Target, a bacterial acyl-CoA-binding protein: MSDLASLFQTAQDEVVKLNDAPDVQTKLKLYALFKQASEGDVSGDRPGAINFVAQAKYDAWAKLKGVSSDGAKQQYIDLVEELKRNDS

Starting nanobody: QVQLQESGGGLVQAGGSLRLSCAASGNIDSDSAMGWYRQAPGKERELVAGILSDDNIRYADSVKGRFTISRDNAKNTVYLQMNSLKPEDTAVYYCAVTQDIRGDFAKDYSYWGQGTQVTVSS

In silico complex, binder last:
Amino acid sequence: MSDLASLFQTAQDEVVKLNDAPDVQTKLKLYALFKQASEGDVSGDRPGAINFVAQAKYDAWAKLKGVSSDGAKQQYIDLVEELKRNDS
Amino acid sequence: QVQLQESGGGLVQAGGSLRLSCAASGNIDSDSAMGWYRQAPGKERELVAGILSDDNIRYADSVKGRFTISRDNAKNTVYLQMNSLKPEDTAVYYCAVTQDIRGDFAKDYSYWGQGTQVTVSS
């Protein structure tokens, strides 16, 4: 496992242990970065309006189209480290 | 477990107003998404209004400008103010809450109320 892949996995484990949950906008960004890192560019049909939470998640992922897997992993790691520094 | 109790439905003349309330009890997160849905007989359930955050609120096109969703996080209650009601607004209205299970939107779970009838007569 590469150092980047190991750090990405560690960040995923740590983010769910934060004392202060991130706000909705930050959670959407974390979700999007995770999907881009793990699955690449957005795929599948945009969810229908009835599932508005799923639409918001899909749209956040779509904004990262073209970001490389390694780029997304690094951004995810950086965001989690920022959240840890600000955690109570 | 989250339990949802809708109230405020009833019979109203066209052009009238109603305010629906949905009180959530149990283990609910303050960042949960909350929404109002409706289903008329023989039709599919549709989103009426949803609130993901103060800056992320959605309305069906058919209700924009007439209905307003809001919430009171201290009471874990979501409201739907329905103005200028039309007979086509007649439906059972359902409250729903979607919780983020992990804190990172990777998984979520939705809870639904029993529904409250709204009938708009012409």
């Amino acid at each position: 496992m590469s150092d980047l892949a190991s750090l990405f996995q560690t960040a995923q484990d740590e983010v769910v242990k934060l004392n202060d949950a991130p706000d909705v906008q930050t959670k959407l960004k974390l979700y999007a970065l995770f999907k881009q890192a793990s699955e690449g560019d957005v795929s599948g049909d945009r969810p229908g309006a009835i599932n508005f939470v799923a639409q918001a998640k899909y749209d956040a992922w779509a904004k990262l189209k073209g970001v490389s897997s390694d780029g997304a992993k690094q951004q995810y790691i950086d965001l989690v480290e920022e959240l840890k520094r600000n955690d109570s | 477990q989250v339990q949802l109790q809708e109230s405020g439905g009833g019979l109203v003349q066209a052009g009238g107003s109603l305010r629906l309330s949905c009180a959530a009890s149990g283990n609910i997160d303050s960042d949960s998404a909350m929404g109002w849905y409706r289903q008329a007989p023989g039709k599919e359930r549709e989103l009426v209004a949803g609130i993901l955050s103060d800056d992320n609120i959605r309305y069906a096109d058919s209700v924009k400008g007439r209905f307003t969703i809001s919430r009171d996080n201290a009471k874990n209650t979501v409201y739907l103010q329905m103005n200028s009601l039309k007979p086509e607004d007649t439906a059972v209205y359902y409250c729903a809450v979607t919780q983020d299970i992990r804190g990172d939107f990777a998984k979520d779970y939705s809870y639904w109320g029993q529904g409250t009838q709204v009938t708009v007569s012409s």

The site was mostly helical, with an exposed greasy patch around the target's I50, F52 and V53 and two lysines, K27 and K57, nearby. The nanobody met it with all three CDR loops and some framework. Numbering runs sequentially along each chain, without an antibody scheme. All structures here were modeled, so every effect on binding is a prediction.

## Trial 1

We began with A to I at position 33, M to V at 34 and A to E at 106. The model said these weakened the interface. I33 extended alanine's contact with the target's F52 to V24 and V53, but E106 found no steady partner and the pose shifted. Extra contact had not been enough, and we kept the starting design as our baseline, the best so far.

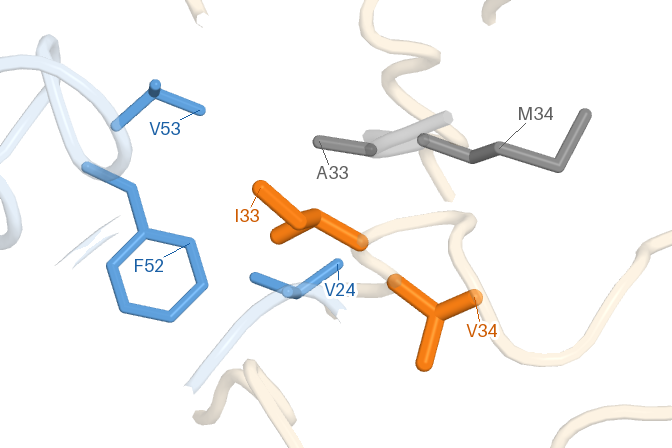
Substitutions at 33 and 34 beside target V24, F52 and V53, with old side chains gray, new ones orange and target residues blue. In every panel, a dashed line is a polar contact in that particular model; the text follows the consensus of the predictions, so the two can differ.

## Trial 2

When R to A at position 58 and D to L at 104 were introduced, predicted binding fell sharply. No reliable pose emerged. R58 had hydrogen-bonded to the target's Q55 and rested on F52, while D104 had touched V16. Either loss could have mattered.

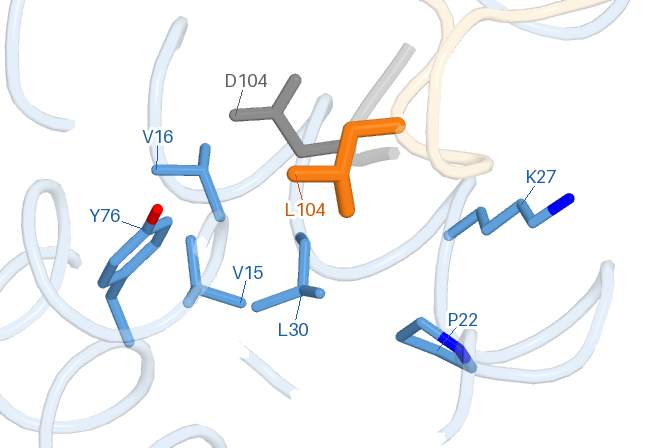
D to L at 104, near target V15, V16 and K27.

## Trial 3

After D to K at position 100 and F to L at 105, predicted binding was far worse than the baseline's. The model could not place the binder confidently. D100 had formed a salt bridge with the target's K27, so lysine plausibly turned attraction into repulsion. Leucine also removed a ring that had touched the target's V24, K27, L28 and Y31.

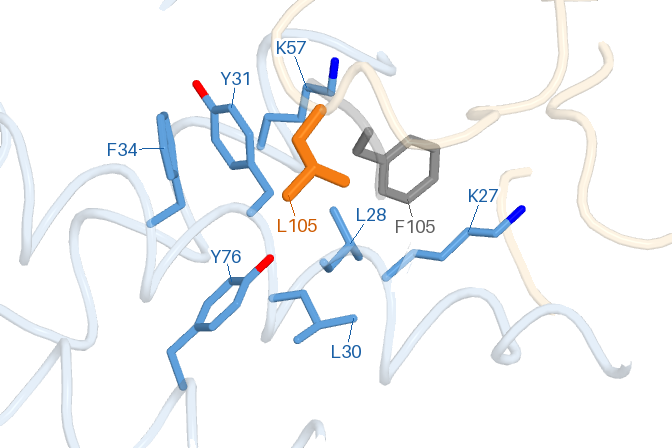
F to L at 105, near target K27, L28 and Y31.

## Trial 4

With T to I at position 98 and D to L at 100, the binder was predicted to hold more tightly. I98 added the target's F52 to threonine's contact with V53. L100 gave up the salt bridge but nestled against V24, K27, L28, V53 and K57, its backbone hydrogen-bonding to K27. Lysines have greasy stems, which may explain the fit. The binder's D29 now paired with K27, and this became the baseline.

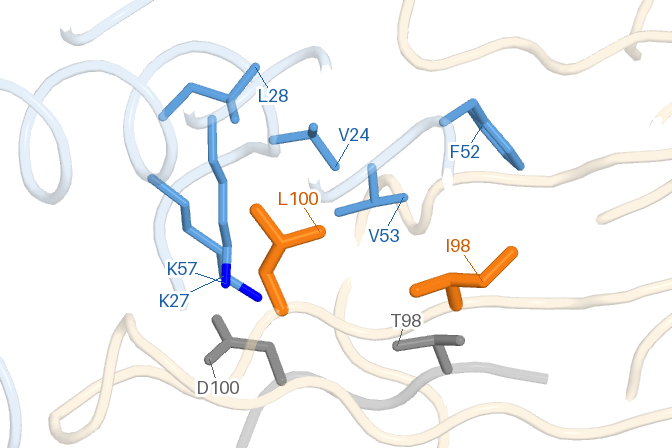
Substitutions at 98 and 100, near target K27, F52 and V53.

## Trial 5

I'd call I to L at position 51 with F to E at 105 neutral for predicted binding. Position 51 only grazed the target's F52 either way. E105 kept contact with the target's Y31, lost L30 and a backbone hydrogen bond to K57, and approached the like-charged E39. The contacts did not explain this tolerance, and the baseline stayed.

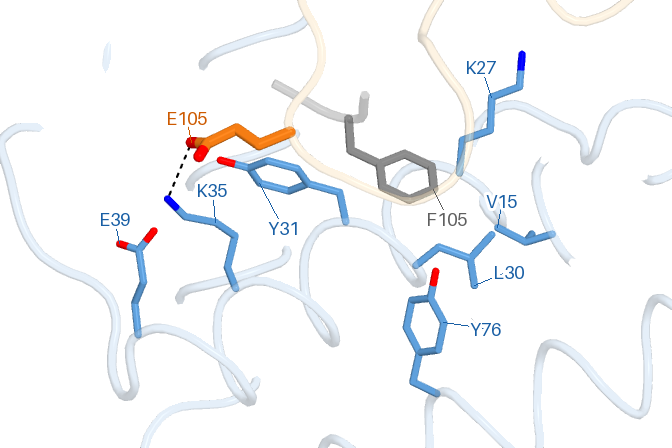
F to E at 105, near target L30, Y31 and E39.

## Trial 6

The model said G to I at position 50 with R to Y at 58 greatly weakened the interface. It found no convincing pose. G50 had lain just beside the target's F52, perhaps leaving no room for a side chain. Tyrosine also could not replace the salt bridge R58 now made with the target's D59.

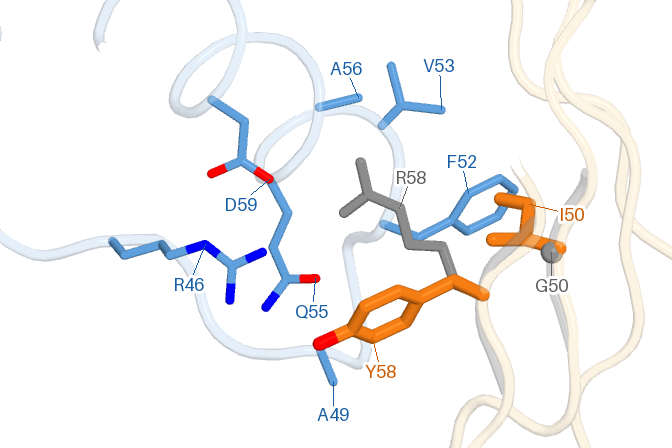
Substitutions at 50 and 58, laid onto the earlier pose near target F52, Q55 and D59.

## Trial 7

When M to L at position 34 and G to K at 50 went in, predicted binding dropped steeply. Again the placement was uncertain. Both original residues had only brushed the target's F52. With R58 intact this time, crowding at 50 looked more plausible.

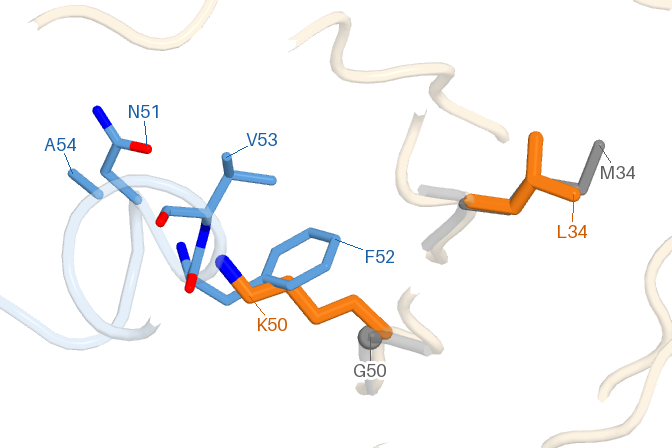
Substitutions at 34 and 50, laid onto the earlier pose near target F52 and V53.

## Trial 8

After D to V at position 31, R to V at 58 and I to T at 98, computed binding was worse than the baseline's. V31 left the target's like-charged D23, seemingly a relief. But V58 traded polar links to Q55 and D59 for contact with F52, T98 lost F52, and the binder's D29 lost its salt bridge.

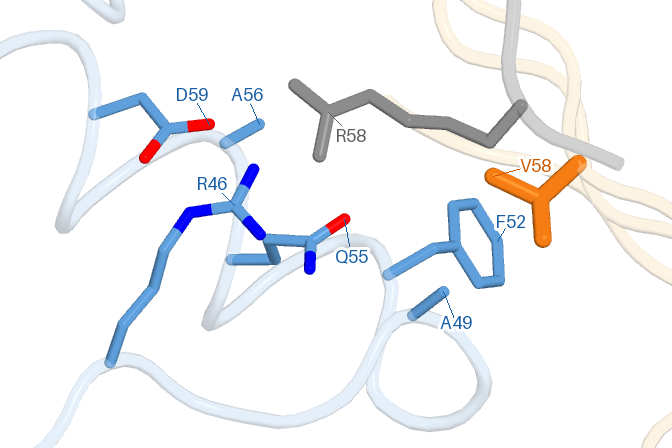
R to V at 58, near target F52, Q55 and D59.

## Trial 9

With L to I at position 52 and D to N at 104, the binder was expected to bind more tightly. I52 touched fewer target residues than leucine had, keeping V24 and F52. D104 had no steady partner by now, whereas N104 lay against the target's F34 and hydrogen-bonded to Y76. A neutral amide may have suited those aromatic neighbors better than a charge. Both substitutions were carried forward.

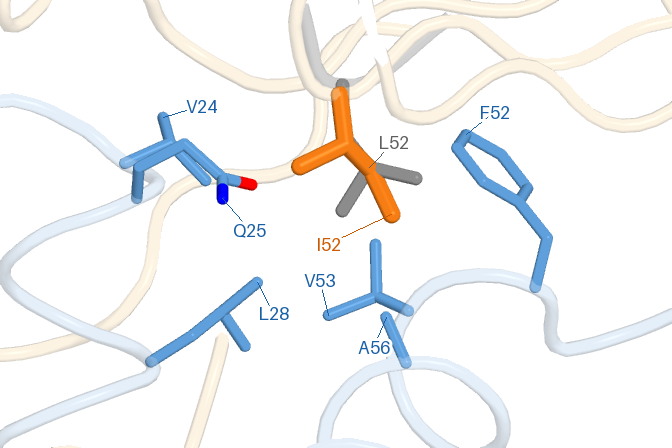
L to I at 52, near target V24, F52 and V53.

## Trial 10

I'd call S to L at position 53, R to F at 58 and L to F at 100 a heavy loser for predicted binding. L53 touched the target's V24 but lost serine's hydrogen bond to Q25. F58 met F52 but abandoned Q55 and D59, and F100 lost K57 and the backbone bond to K27. Greasy contacts apparently could not repay the polar ones.

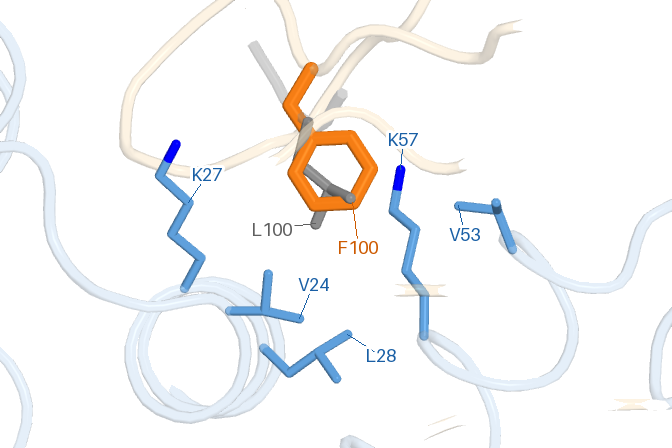
L to F at 100, near target K27, V53 and K57.

## Trial 11

The model said D to Y at position 31, A to P at 33 and F to Y at 105 strengthened the interface. The binder's new Y31 hardly touched the target, but removed a negative charge beside its D23. P33 reached V24 and V53 as well as F52, and Y105 added P22. Isoleucine at 33 had reached the same trio, so proline's compact rigidity may have mattered, though no substitution was tested alone. This became the baseline.

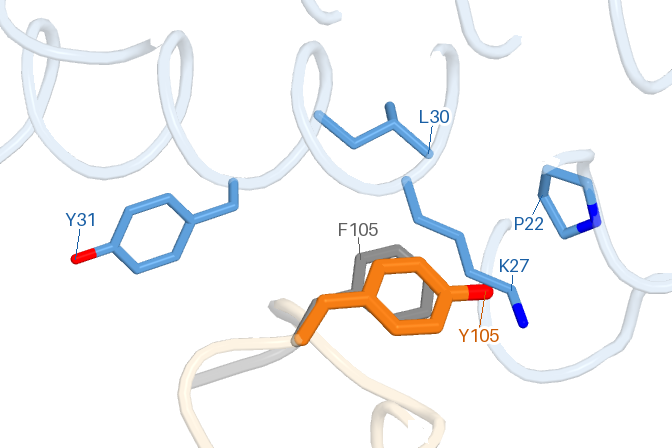
F to Y at 105, near target P22, K27 and L30.

## Trial 12

When L to D at position 100 and N to T at 104 were introduced, predicted binding was much weaker. Leucine had leaned on the target's K27 and K57, but aspartate only skimmed K27, without recovering its original salt bridge. T104 lost F34. Two CDR3 anchors seemed to have loosened together.

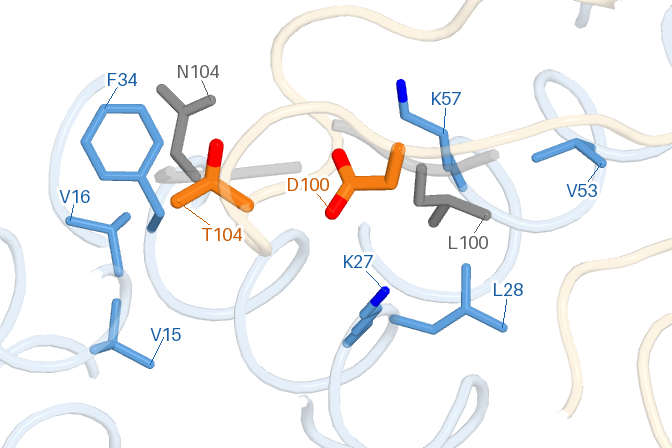
Substitutions at 100 and 104, near target K27, F34 and K57.

## Trial 13

After D to E at position 29 and P to S at 33, modeled binding was worse than the baseline's. E29 kept the salt bridge to the target's K27 but lost A21. S33 scarcely reached V24, F52 and V53, suggesting that a small polar residue covered this greasy patch poorly.

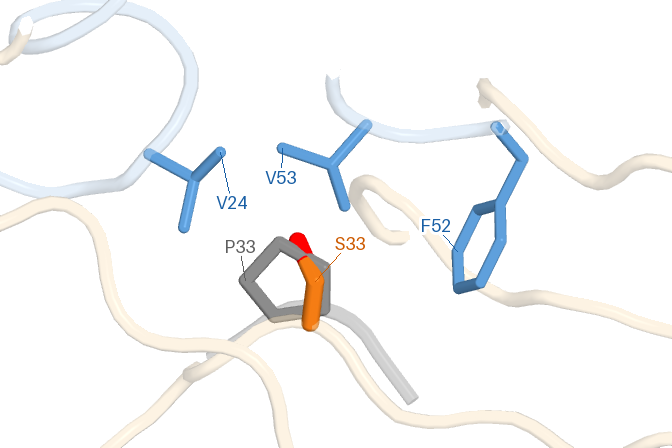
P to S at 33, near target V24, F52 and V53.

## Trial 14

With G to E at position 50, R to V at 102 and N to W at 104, the binder was predicted to hold far more loosely. No dependable pose remained. Valine could not reproduce R102's hydrogen bonds to the backbone of the target's V16 and L18. Tryptophan may have crowded F34, and position 50 had again acquired a side chain.

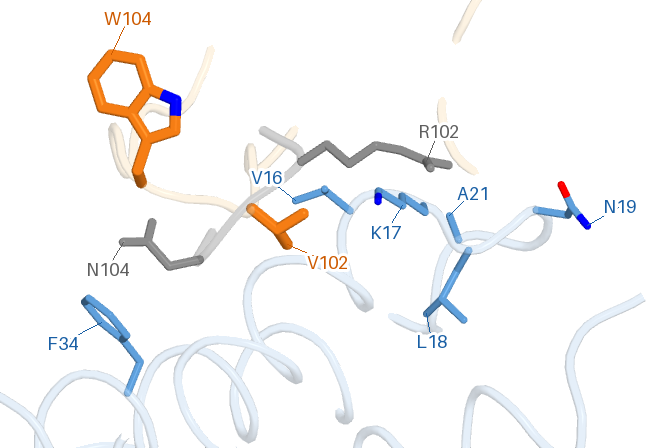
Substitutions at 102 and 104, laid onto the earlier pose near target V16, L18 and F34.

## Trial 15

I'd call D to N at position 55 with G to N at 103 neutral for predicted binding. G103 had only brushed the target's V15 and V16, and neither D55 nor the new asparagines made steady contact. Little seemed at stake, and the baseline stood.

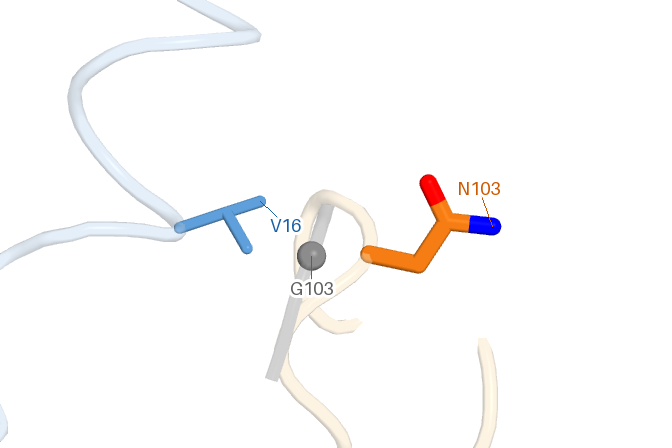
G to N at 103, near target V16.

## Trial 16

The model said G to L at position 35 with L to R at 100 badly weakened the interface. It settled on no trustworthy pose. Arginine put a positive charge where leucine had touched the target's K27 and K57, inviting repulsion, while L35 may have crowded F52, which glycine had just skirted.

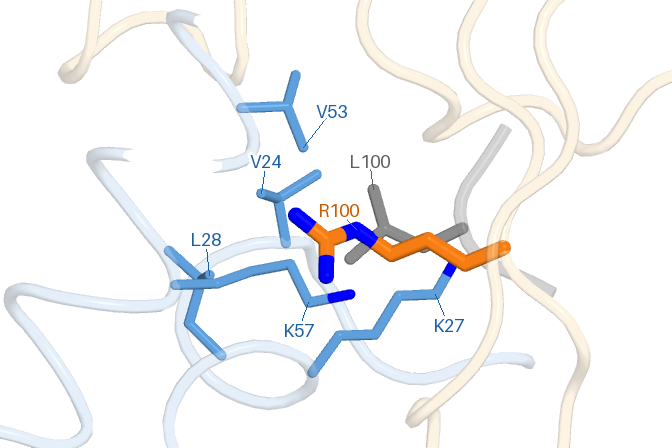
L to R at 100, near target K27 and K57.

## Trial 17

When R to Y at position 58 and K to W at 107 were introduced, predicted binding weakened. Y58 lay against the target's F52 and Q55 but lost the hydrogen bond to Q55 and the salt bridge to D59. Position 107 stayed peripheral, making 58 the likelier cause. This milder decline also suggested that isoleucine at 50 had contributed in trial 6.

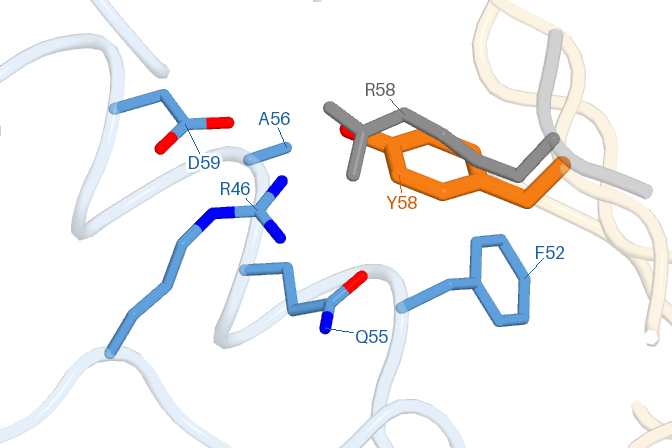
R to Y at 58, near target F52, Q55 and D59.

## What this target favored

The best design came from trial 11 and carried the substitutions of trials 4, 9 and 11. Its modeled interface was confident, and its predicted binding far better than at the start.

Final nanobody: QVQLQESGGGLVQAGGSLRLSCAASGNIDSYSPMGWYRQAPGKERELVAGIISDDNIRYADSVKGRFTISRDNAKNTVYLQMNSLKPEDTAVYYCAVIQLIRGNYAKDYSYWGQGTQVTVSS

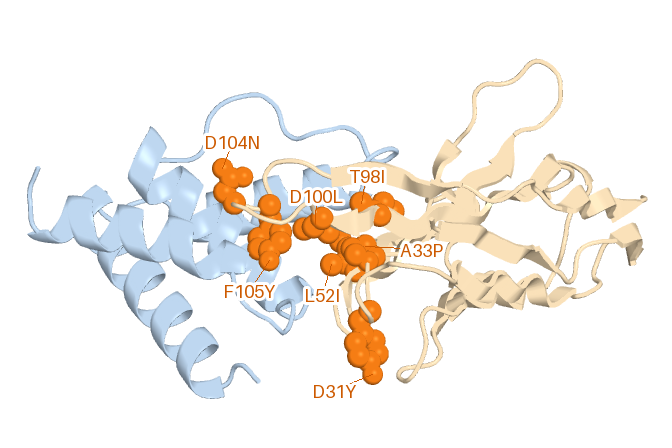
The final complex, with the target pale blue, the binder pale orange and side chains differing from the start as orange spheres.

The predictions favored nonpolar cover for the target's V24, F52 and V53, supplied by the binder's P33, I52 and I98, with the unaltered framework Y37 and L47 also meeting F52. They favored leucine at 100 against the target's K27 and K57, with the binder's D29 and D108 pairing with those charges. A neutral amide at 104 met the target's F34, and tyrosine at 105 met P22, K27 and L30, although 105 had tolerated glutamate. Arginine at 58 held the target's Q55 and D59, and arginine at 102 reached its backbone.

Since substitutions always came in groups, the warnings remain inferences. The predictions argued against replacing R58, putting charge or an aromatic ring in place of L100, using serine at 33, or adding bulk at glycines 35 and 50 beside the target's F52.